The starting design is a 113-residue nanobody that sits with all three CDR loops against its target, a TIGR01244 family phosphatase from Rhodobacterales.

Target sequence: MPMQVHKVTEKFTISGQISASDVPLIKASGFKTIMCNRPDGEEFGQPTAAIIKKAAEDHEMKFFYLPLGRSAITNELLEGFRDVVNGDHGSVFAYCRSGSRCGMLWNASQN

Starting design: EVQLVESGGGVVQPGGSLRLSCVASRISISFLETAWYRQTPGNQRDWLATIDIFGKRNYADSVKGRFTVSRDNAKNTVYLQMNSLRPEDTALYYCRDDFWGYWGQGTLVTVSS

Predicted starting complex, target first:
């Protein structure tokens, strides 16, 4: 079953939580970069960013860890987000628990 | 800041229908996982329905088949269509953004003869 995604732009797509086994499909779909917007440790059994990072790098993808917890979006987080989505990183696949935080960061980045 | 504002409450006879609206500002509703809750005096708020960013809808058993949640991205609005209303549906109805968990003031629905 294909994972559910929300295509925001031609180069930016968001999703809920992924597993390491999803990474080959993400690569095959043409993405060059995975960005994690979910802090480690939010729920029992959650794959760590490190596990997803390893899988991404094993498939020659870039990985960025830019977590948004329950705190306000800081300027530092927002600038890091902009660097990833506007930089030379190809098509970006972002995930959090539900995809909503990825969308909120995108919205804030467009101010 | 992100805000959600409920409207559409009113007085209706048993068996009637109402549609509630939840209008978002300062963010596209398409990025929100939006939920409806209701509260009667002296009780905790009860979850009723959720629509996620992919459009998947989930309902509490108590309203399944009578209530429908939907989203109109052009109007930046989530709706709760309530059909076959009963006196026990009388409550203050809230929409909520599941990420930050902010509540609006609510909109009152009264079902009485």
């Amino acid at each position: 079953m294909p994972m559910q995604v929300h295509k925001v732009t031609e180069k930016f797509t968001i999703s809920g939580q992924i597993s390491a086994s999803d990474v080959p499909l993400i690569k095959a779909s043409g993405f060059k970069t995975i960005m994690c917007n979910r802090p480690d440790g939010e729920e029992f059994g959650q794959p760590t960013a490190a596990i997803i990072k390893k899988a991404a790098e094993d498939h020659e993808m870039k990985f960025f860890y830019l977590p948004l917890g329950r705190s306000a979006i800081t300027n530092e987080l927002l600038e890091g987000f902009r660097d990833v989505v506007n930089g030379d990183h190809g098509s970006v696949f972002a995930y959090c628990r539900s995809g909503s935080r990825c969308g909120m960061l995108w919205n804030a980045s467009q101010n | 800041e992100v805000q959600l504002v409920e409207s559409g409450g009113g007085v209706v006879q048993p068996g009637g229908s109402l549609r509630l609206s939840c209008v978002a500002s300062r963010i596209s509703i398409s990025f929100l996982e939006t939920a409806w809750y209701r509260q009667t005096p002296g009780n905790q708020r009860d979850w009723l329905a959720t629509i996620d960013i992919f459009g998947k809808r989930n309902y509490a058993d108590s309203v399944k088949g009578r209530f429908t949640v939907s989203r109109d991205n052009a109007k930046n609005t989530v709706y709760l269509q309530m059909n076959s209303l009963r006196p026990e549906d009388t409550a203050l109805y809230y929409c909520r953004d599941d990420f930050w968990g902010y509540w609006g003031q609510g909109t009152l629905v009264t079902v009485s003869s």

Every structure and binding outcome here is predicted by a model, not measured. Residues are numbered sequentially along each chain, without an antibody numbering scheme.

In CDR1, the binder's Phe31 nestles among target His6, Val8, Ile14, Gly103, Trp106 and Asn107, with a backbone hydrogen bond to target Ser100. Binder Glu33 forms a salt bridge with target Arg97, while binder Arg26 and Ile27 meet target Asn107. In CDR2, Ile53 rests on target Ile14, Gly99 and Ser100, and Phe54 on target Gln4, Val5 and Ser15. CDR3's Phe99 and Trp100 join Ile27 around target Met104, and Phe99 also leans on target Arg101.

Each mutant is made from the running best binder, initially this design. The first has arginine in place of Ser30 and tyrosine in place of Trp100, and the predicted effect on binding is unfavorable. The arginine gains a hydrogen bond to target His6 and the tyrosine stays on target Met104, but binder Glu33 loses its salt bridge, which may outweigh the gain.

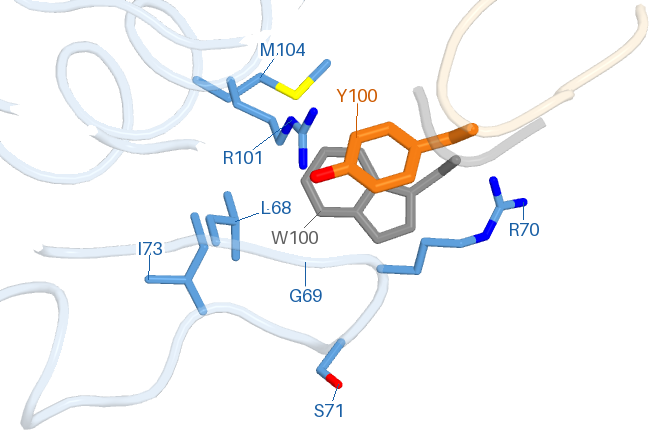
Tyrosine (orange) in place of Trp100 (gray), with target residues in blue, including Arg70 and Met104. Dashes in these pictures mark polar contacts in a single prediction; the text follows the consensus of the predictions, so the two can differ.

With leucine in place of Phe54, the modelled interaction suffers. The ring lay against target Gln4, Val5 and Ser15, and without it the binder has no reliable placement. A branched side chain may cover this patch less well than a flat one.

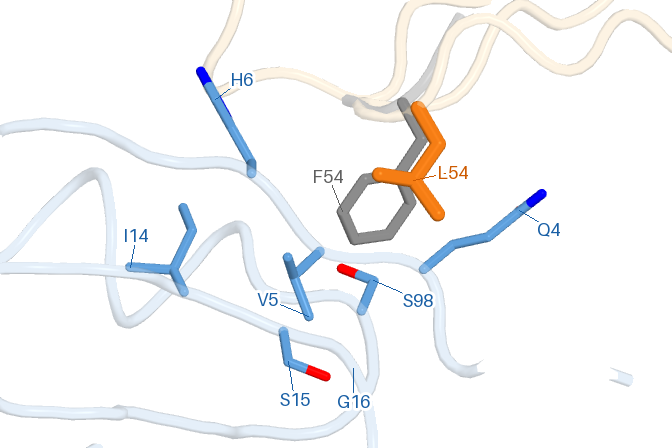
Leucine in place of Phe54, with target Gln4, Val5 and Ser15.

Computationally, a mutant with isoleucine in place of Leu32, leucine in place of Phe54 and histidine in place of Phe99 binds far worse than the running best. No dependable pose emerges. Beyond the Phe54 mutation, a more polar ring beside target Met104 could hurt, as could reshaping Leu32, which grazed target Ser100 and Met104.

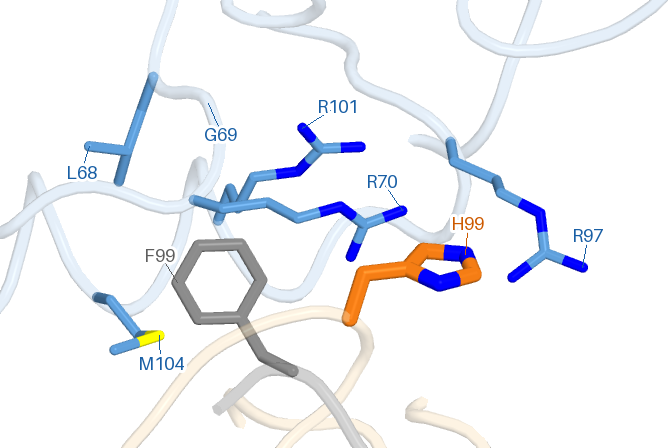
Histidine in place of Phe99, with target Arg70, Arg101 and Met104.

Consider isoleucine in place of Leu32 with serine in place of Glu33. Predicted affinity falls sharply, and the pose is uncertain. Short, neutral serine cannot reproduce the salt bridge to target Arg97, though the isoleucine may share the blame.

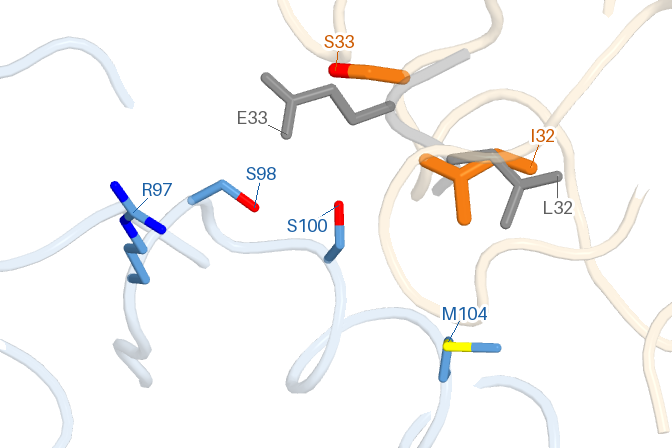
Serine in place of Glu33 and isoleucine in place of Leu32, with target Arg97 and Met104.

For asparagine in place of Leu32, leucine in place of Ile53 and proline in place of Phe99, the computed effect is strongly unfavorable. The model cannot settle on a pose. Proline removes the aromatic ring from target Arg101 and Met104 and constrains the backbone, but any of the three could be responsible.

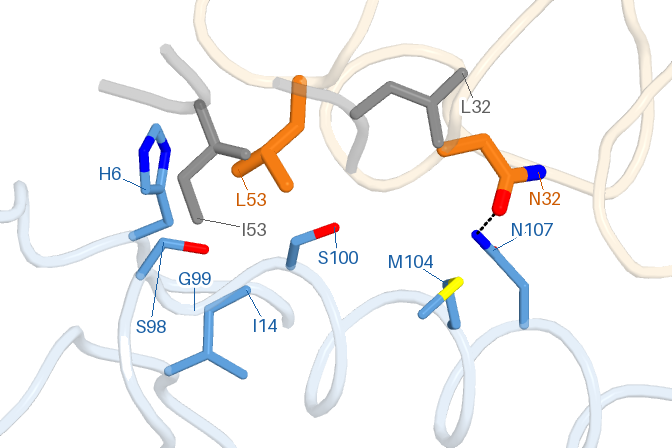
Leucine in place of Ile53 and asparagine in place of Leu32, with target Ile14, Ser100 and Met104.

With proline in place of Ser28, lysine in place of Asn58 and glutamate in place of Trp100, the predicted interaction is essentially unaffected. Position 28 still brushes target Asn107, and position 58 has no lasting contact. The glutamate gives up target Met104 and only skims target Arg70, suggesting the tryptophan is dispensable. The starting design remains the running best.

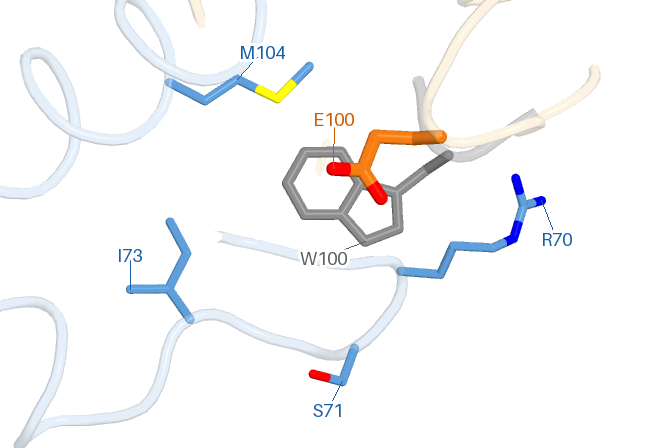
Glutamate in place of Trp100, with target Arg70 and Met104.

In the model, a binder with valine in place of Ile53 and serine in place of Lys56 binds better than the running best, and both mutations carry forward. Valine keeps target Ser100 and trades target Ile14 and Gly99 for His6. Serine hydrogen-bonds to target Gln4, where lysine had no steady partner, and binder Phe54 now reaches target Ser98. Together, the smaller side chains may let CDR2 sit more snugly.

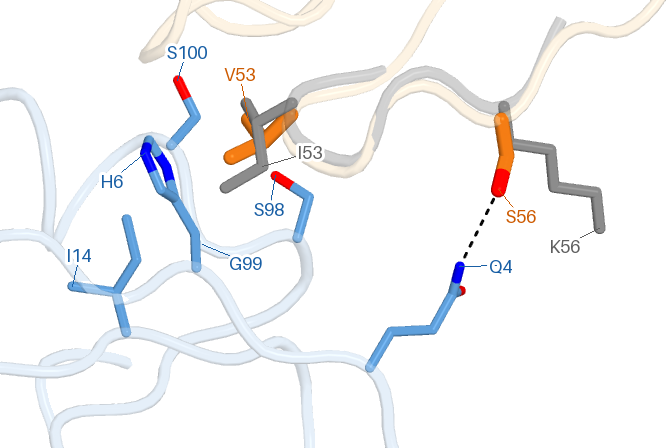
Valine in place of Ile53 and serine in place of Lys56, with target Gln4, His6 and Ser100.

Take serine in place of Phe54 with tyrosine in place of Trp100. Expected affinity is greatly lowered, and there is no trustworthy pose. Tryptophan lay on target Arg70 and Met104, but the likelier loss is the phenylalanine, since serine is too small to span target Gln4, Val5, His6, Ser15 and Ser98.

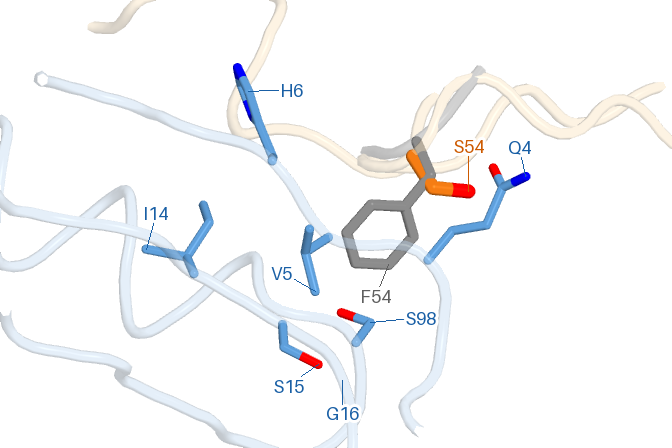
Serine in place of Phe54, with target Gln4, Val5, His6 and Ser15.

The predicted effect of proline in place of Ser28 and arginine in place of Gly101 is favorable, making this the running best. Proline only brushes target Asn107, as serine did, and the new arginine sits near target Arg70, a like charge. The benefit may be indirect, with both mutations restricting flexible loops. Binder Asp98 gains a salt bridge to target Arg97, binder Glu33 a backbone hydrogen bond to target Ser100, and binder Phe99 a contact with target Gly69.

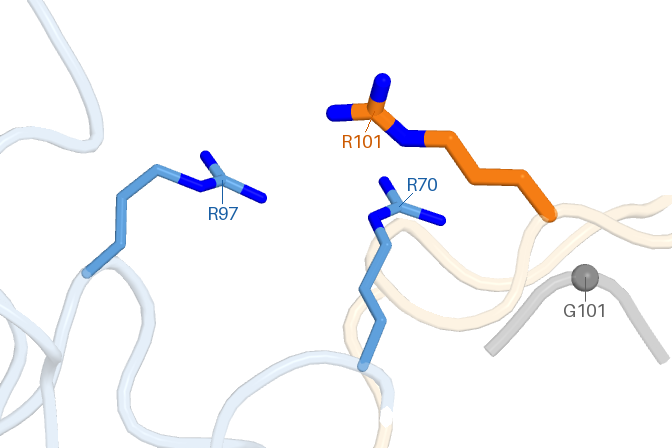
Arginine in place of Gly101, with target Arg70 and Arg97.

With leucine in place of Phe31 and asparagine in place of Phe54, the computed interaction suffers badly. Two rings that covered broad patches on either side of target His6 disappear at once, which plausibly explains why no clear pose remains.

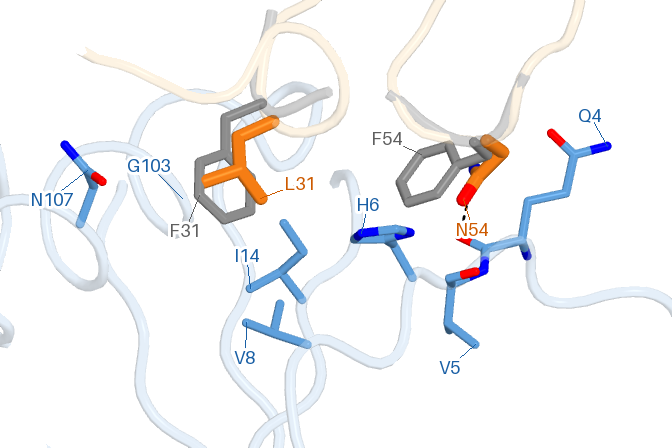
Leucine in place of Phe31 and asparagine in place of Phe54, with target Gln4, His6 and Ile14.

Computationally, the mutant with leucine in place of Trp100 binds comparably to the running best and is not kept. Leucine takes over the contact with target Met104, so a large ring seems unnecessary. Elsewhere, binder Arg101 settles against target Arg70, and binder Glu33 loses its backbone hydrogen bond.

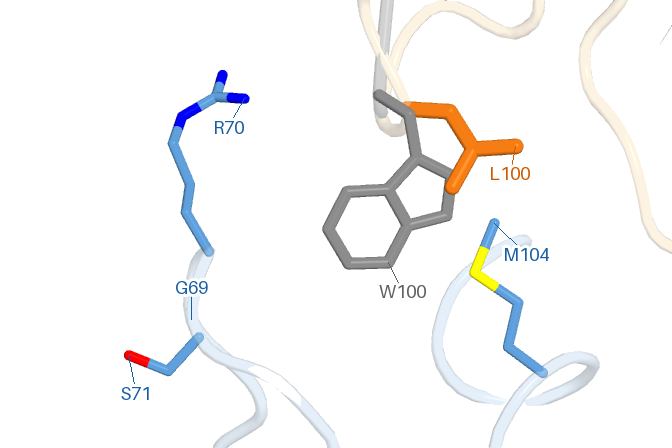
Leucine in place of Trp100, with target Arg70 and Met104.

Consider threonine in place of Ile27 and asparagine in place of Phe31. Predicted affinity drops steeply, and the binder cannot be placed with confidence. Smaller polar groups are probably poor substitutes against the greasy side chains of target Val8, Ile14, Met104 and Trp106.

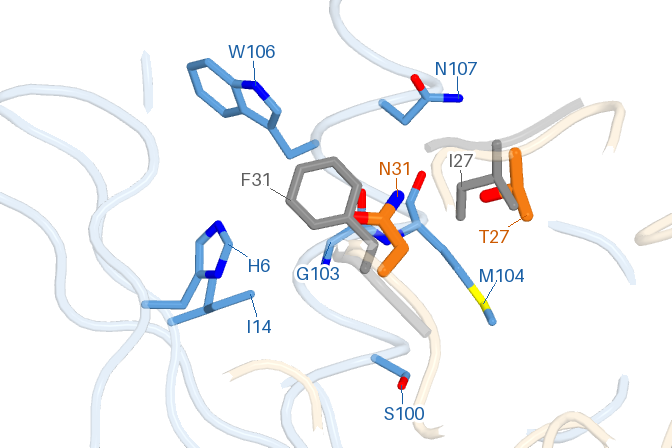
Asparagine in place of Phe31 and threonine in place of Ile27, laid onto the earlier design's pose, with target Ile14, Met104 and Trp106.

For alanine in place of Leu32 and serine in place of Asp98, the modelled effect is strongly unfavorable. Serine loses the salt bridge to target Arg97, and neither position 32 nor binder Phe99 reaches target Met104 any longer. Leu32 may support the surrounding loops despite its light contact, though this pair cannot establish that.

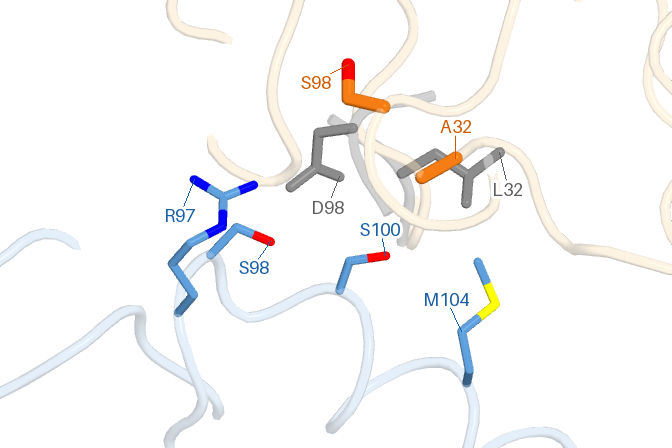
Serine in place of Asp98 and alanine in place of Leu32, with target Arg97, Ser100 and Met104.

With valine in place of Ile29, the predicted interaction benefits, and the mutation is kept. The contacts do not explain why. Neither side chain steadily touches the target, and the binder loses Glu33's backbone hydrogen bond, Asp98's salt bridge and Phe99's contact with target Met104.

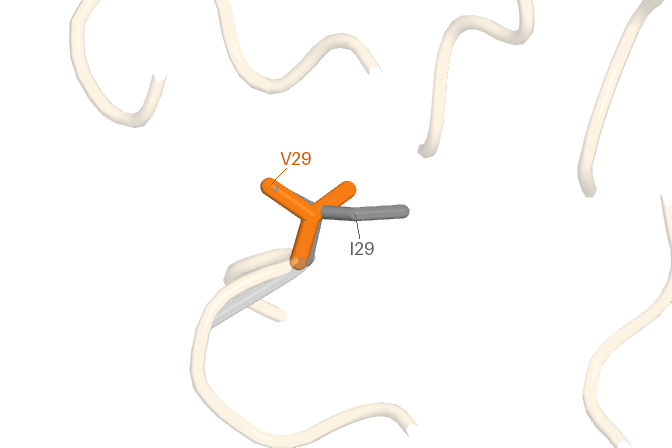
Valine in place of Ile29, with no target residue close enough to draw.

In the model, a binder with glutamate in place of Ser30 and leucine in place of Trp100 binds about as well as the running best, which stays unchanged. Glutamate turns a glancing contact with target His6 into a hydrogen bond, while leucine keeps target Met104 but loses target Arg70. Gains and losses may cancel.

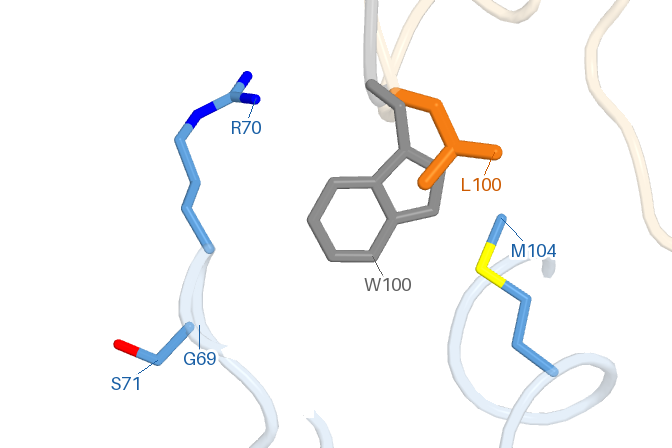
Leucine in place of Trp100, with target Gly69, Arg70 and Met104.

Take glutamate in place of Ser30, isoleucine in place of Gly55 and glutamate in place of Asp98. Computed affinity is raised, and all three join the running best. Glu30 again hydrogen-bonds to target His6, and binder Pro28 closes onto target Asn107, while positions 55 and 98 have no steady contact before or after. Both gains also appeared in the previous mutant, so contacts alone do not explain the improvement.

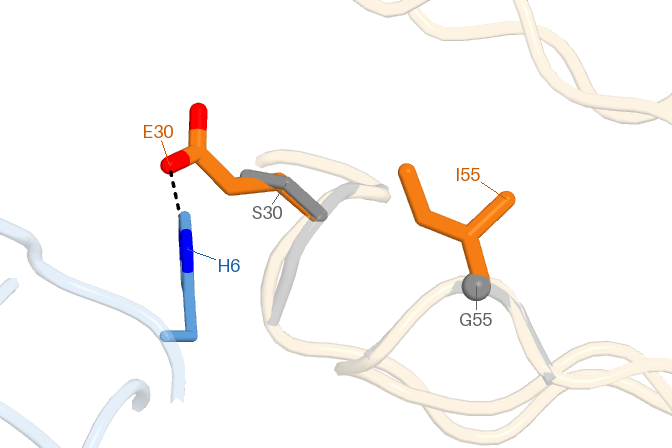
Glutamate in place of Ser30 and isoleucine in place of Gly55, with target His6.

With tyrosine in place of Leu32, glutamate in place of Phe99 and tryptophan in place of binder Arg101, the predicted interaction suffers greatly. The contacts look attractive: tyrosine lies on target Met104, the like-charge pairing is gone, and glutamate forms salt bridges with target Arg70, Arg97 and Arg101. Yet binder Glu33 loses its own bridge. That loss, the cost of burying a charge, or crowding at position 32 could outweigh the new contacts.

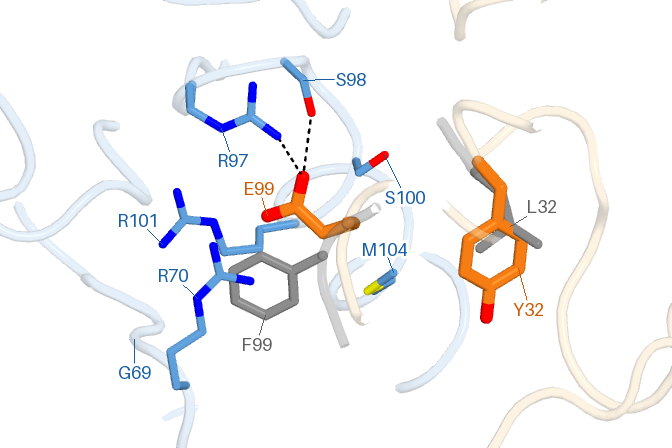
Glutamate in place of Phe99 and tyrosine in place of Leu32, with target Arg70, Arg97, Arg101 and Met104.

Computationally, the mutant with arginine in place of Phe54 binds far worse than the running best. Of the patch the ring covered, arginine retains only target Gln4. This single mutation suggests that a long, charged chain cannot stand in for a flat hydrophobic face.

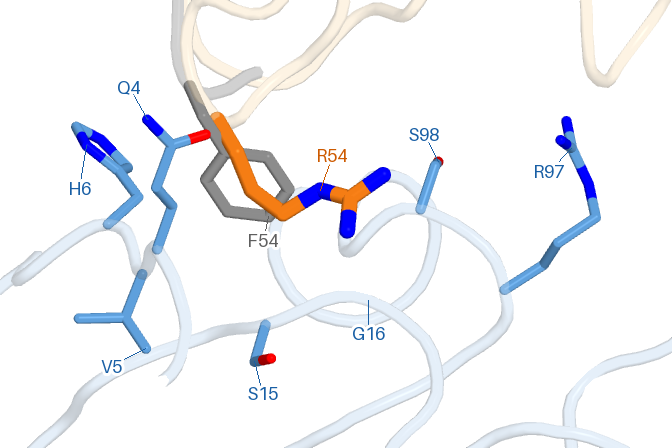
Arginine in place of Phe54, with target Gln4, Val5, His6 and Ser98.

Consider alanine in place of Ile27 and phenylalanine in place of Leu32. Expected affinity is lowered. Alanine leaves target Met104 and only grazes target Asn107. The new ring does reach Met104, but binder Val53 loses target Ile14, so the extra bulk may disturb the fit.

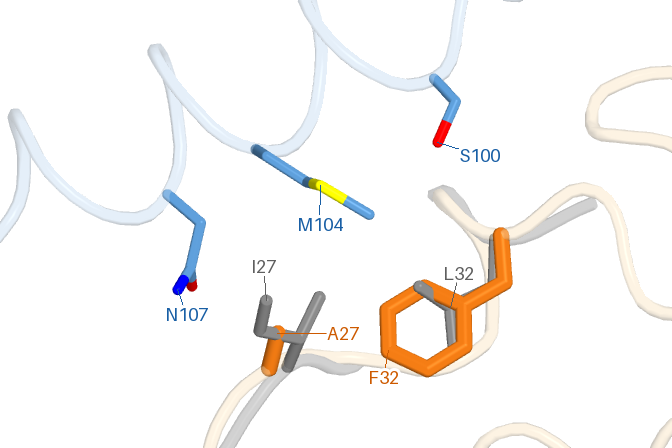
Phenylalanine in place of Leu32 and alanine in place of Ile27, with target Ser100, Met104 and Asn107.

The best design overall carries Pro28, Val29, Glu30, Val53, Ile55, Ser56, Glu98 and Arg101. It is predicted to bind far better than the start, with a confidently modelled interface.

Final design: EVQLVESGGGVVQPGGSLRLSCVASRIPVEFLETAWYRQTPGNQRDWLATIDVFISRNYADSVKGRFTVSRDNAKNTVYLQMNSLRPEDTALYYCRDEFWRYWGQGTLVTVSS

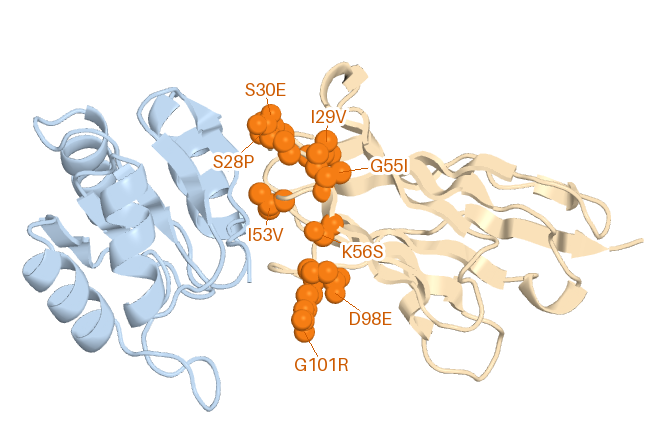
The whole final complex, with the target pale blue, the binder pale orange and side chains that differ from the start as orange spheres.

For this target, the predictions favor two aromatic anchors on the binder: Phe31 between the target's strands and helix, and Phe54 over target Gln4, Val5, His6, Ser15 and Ser98. The evidence is cleanest for Phe54, since Phe31 never changes alone. Around them, the favored designs keep acidic Glu33 facing target Arg97, hydrophobic Ile27 on target Met104, Phe99 against target Arg70 and Arg101, and leucine at 32. Compact Val53, the hydrogen-bonding Ser56 and Glu30, and Pro28 with binder Arg101 are supported only in combination, whereas Val29 helps alone without steady contact. Binder position 100 is comparatively forgiving.

The predictions argue against replacing the anchor rings with smaller or polar side chains, altering Leu32, or trading Glu33's salt bridge for new polar contacts, however numerous.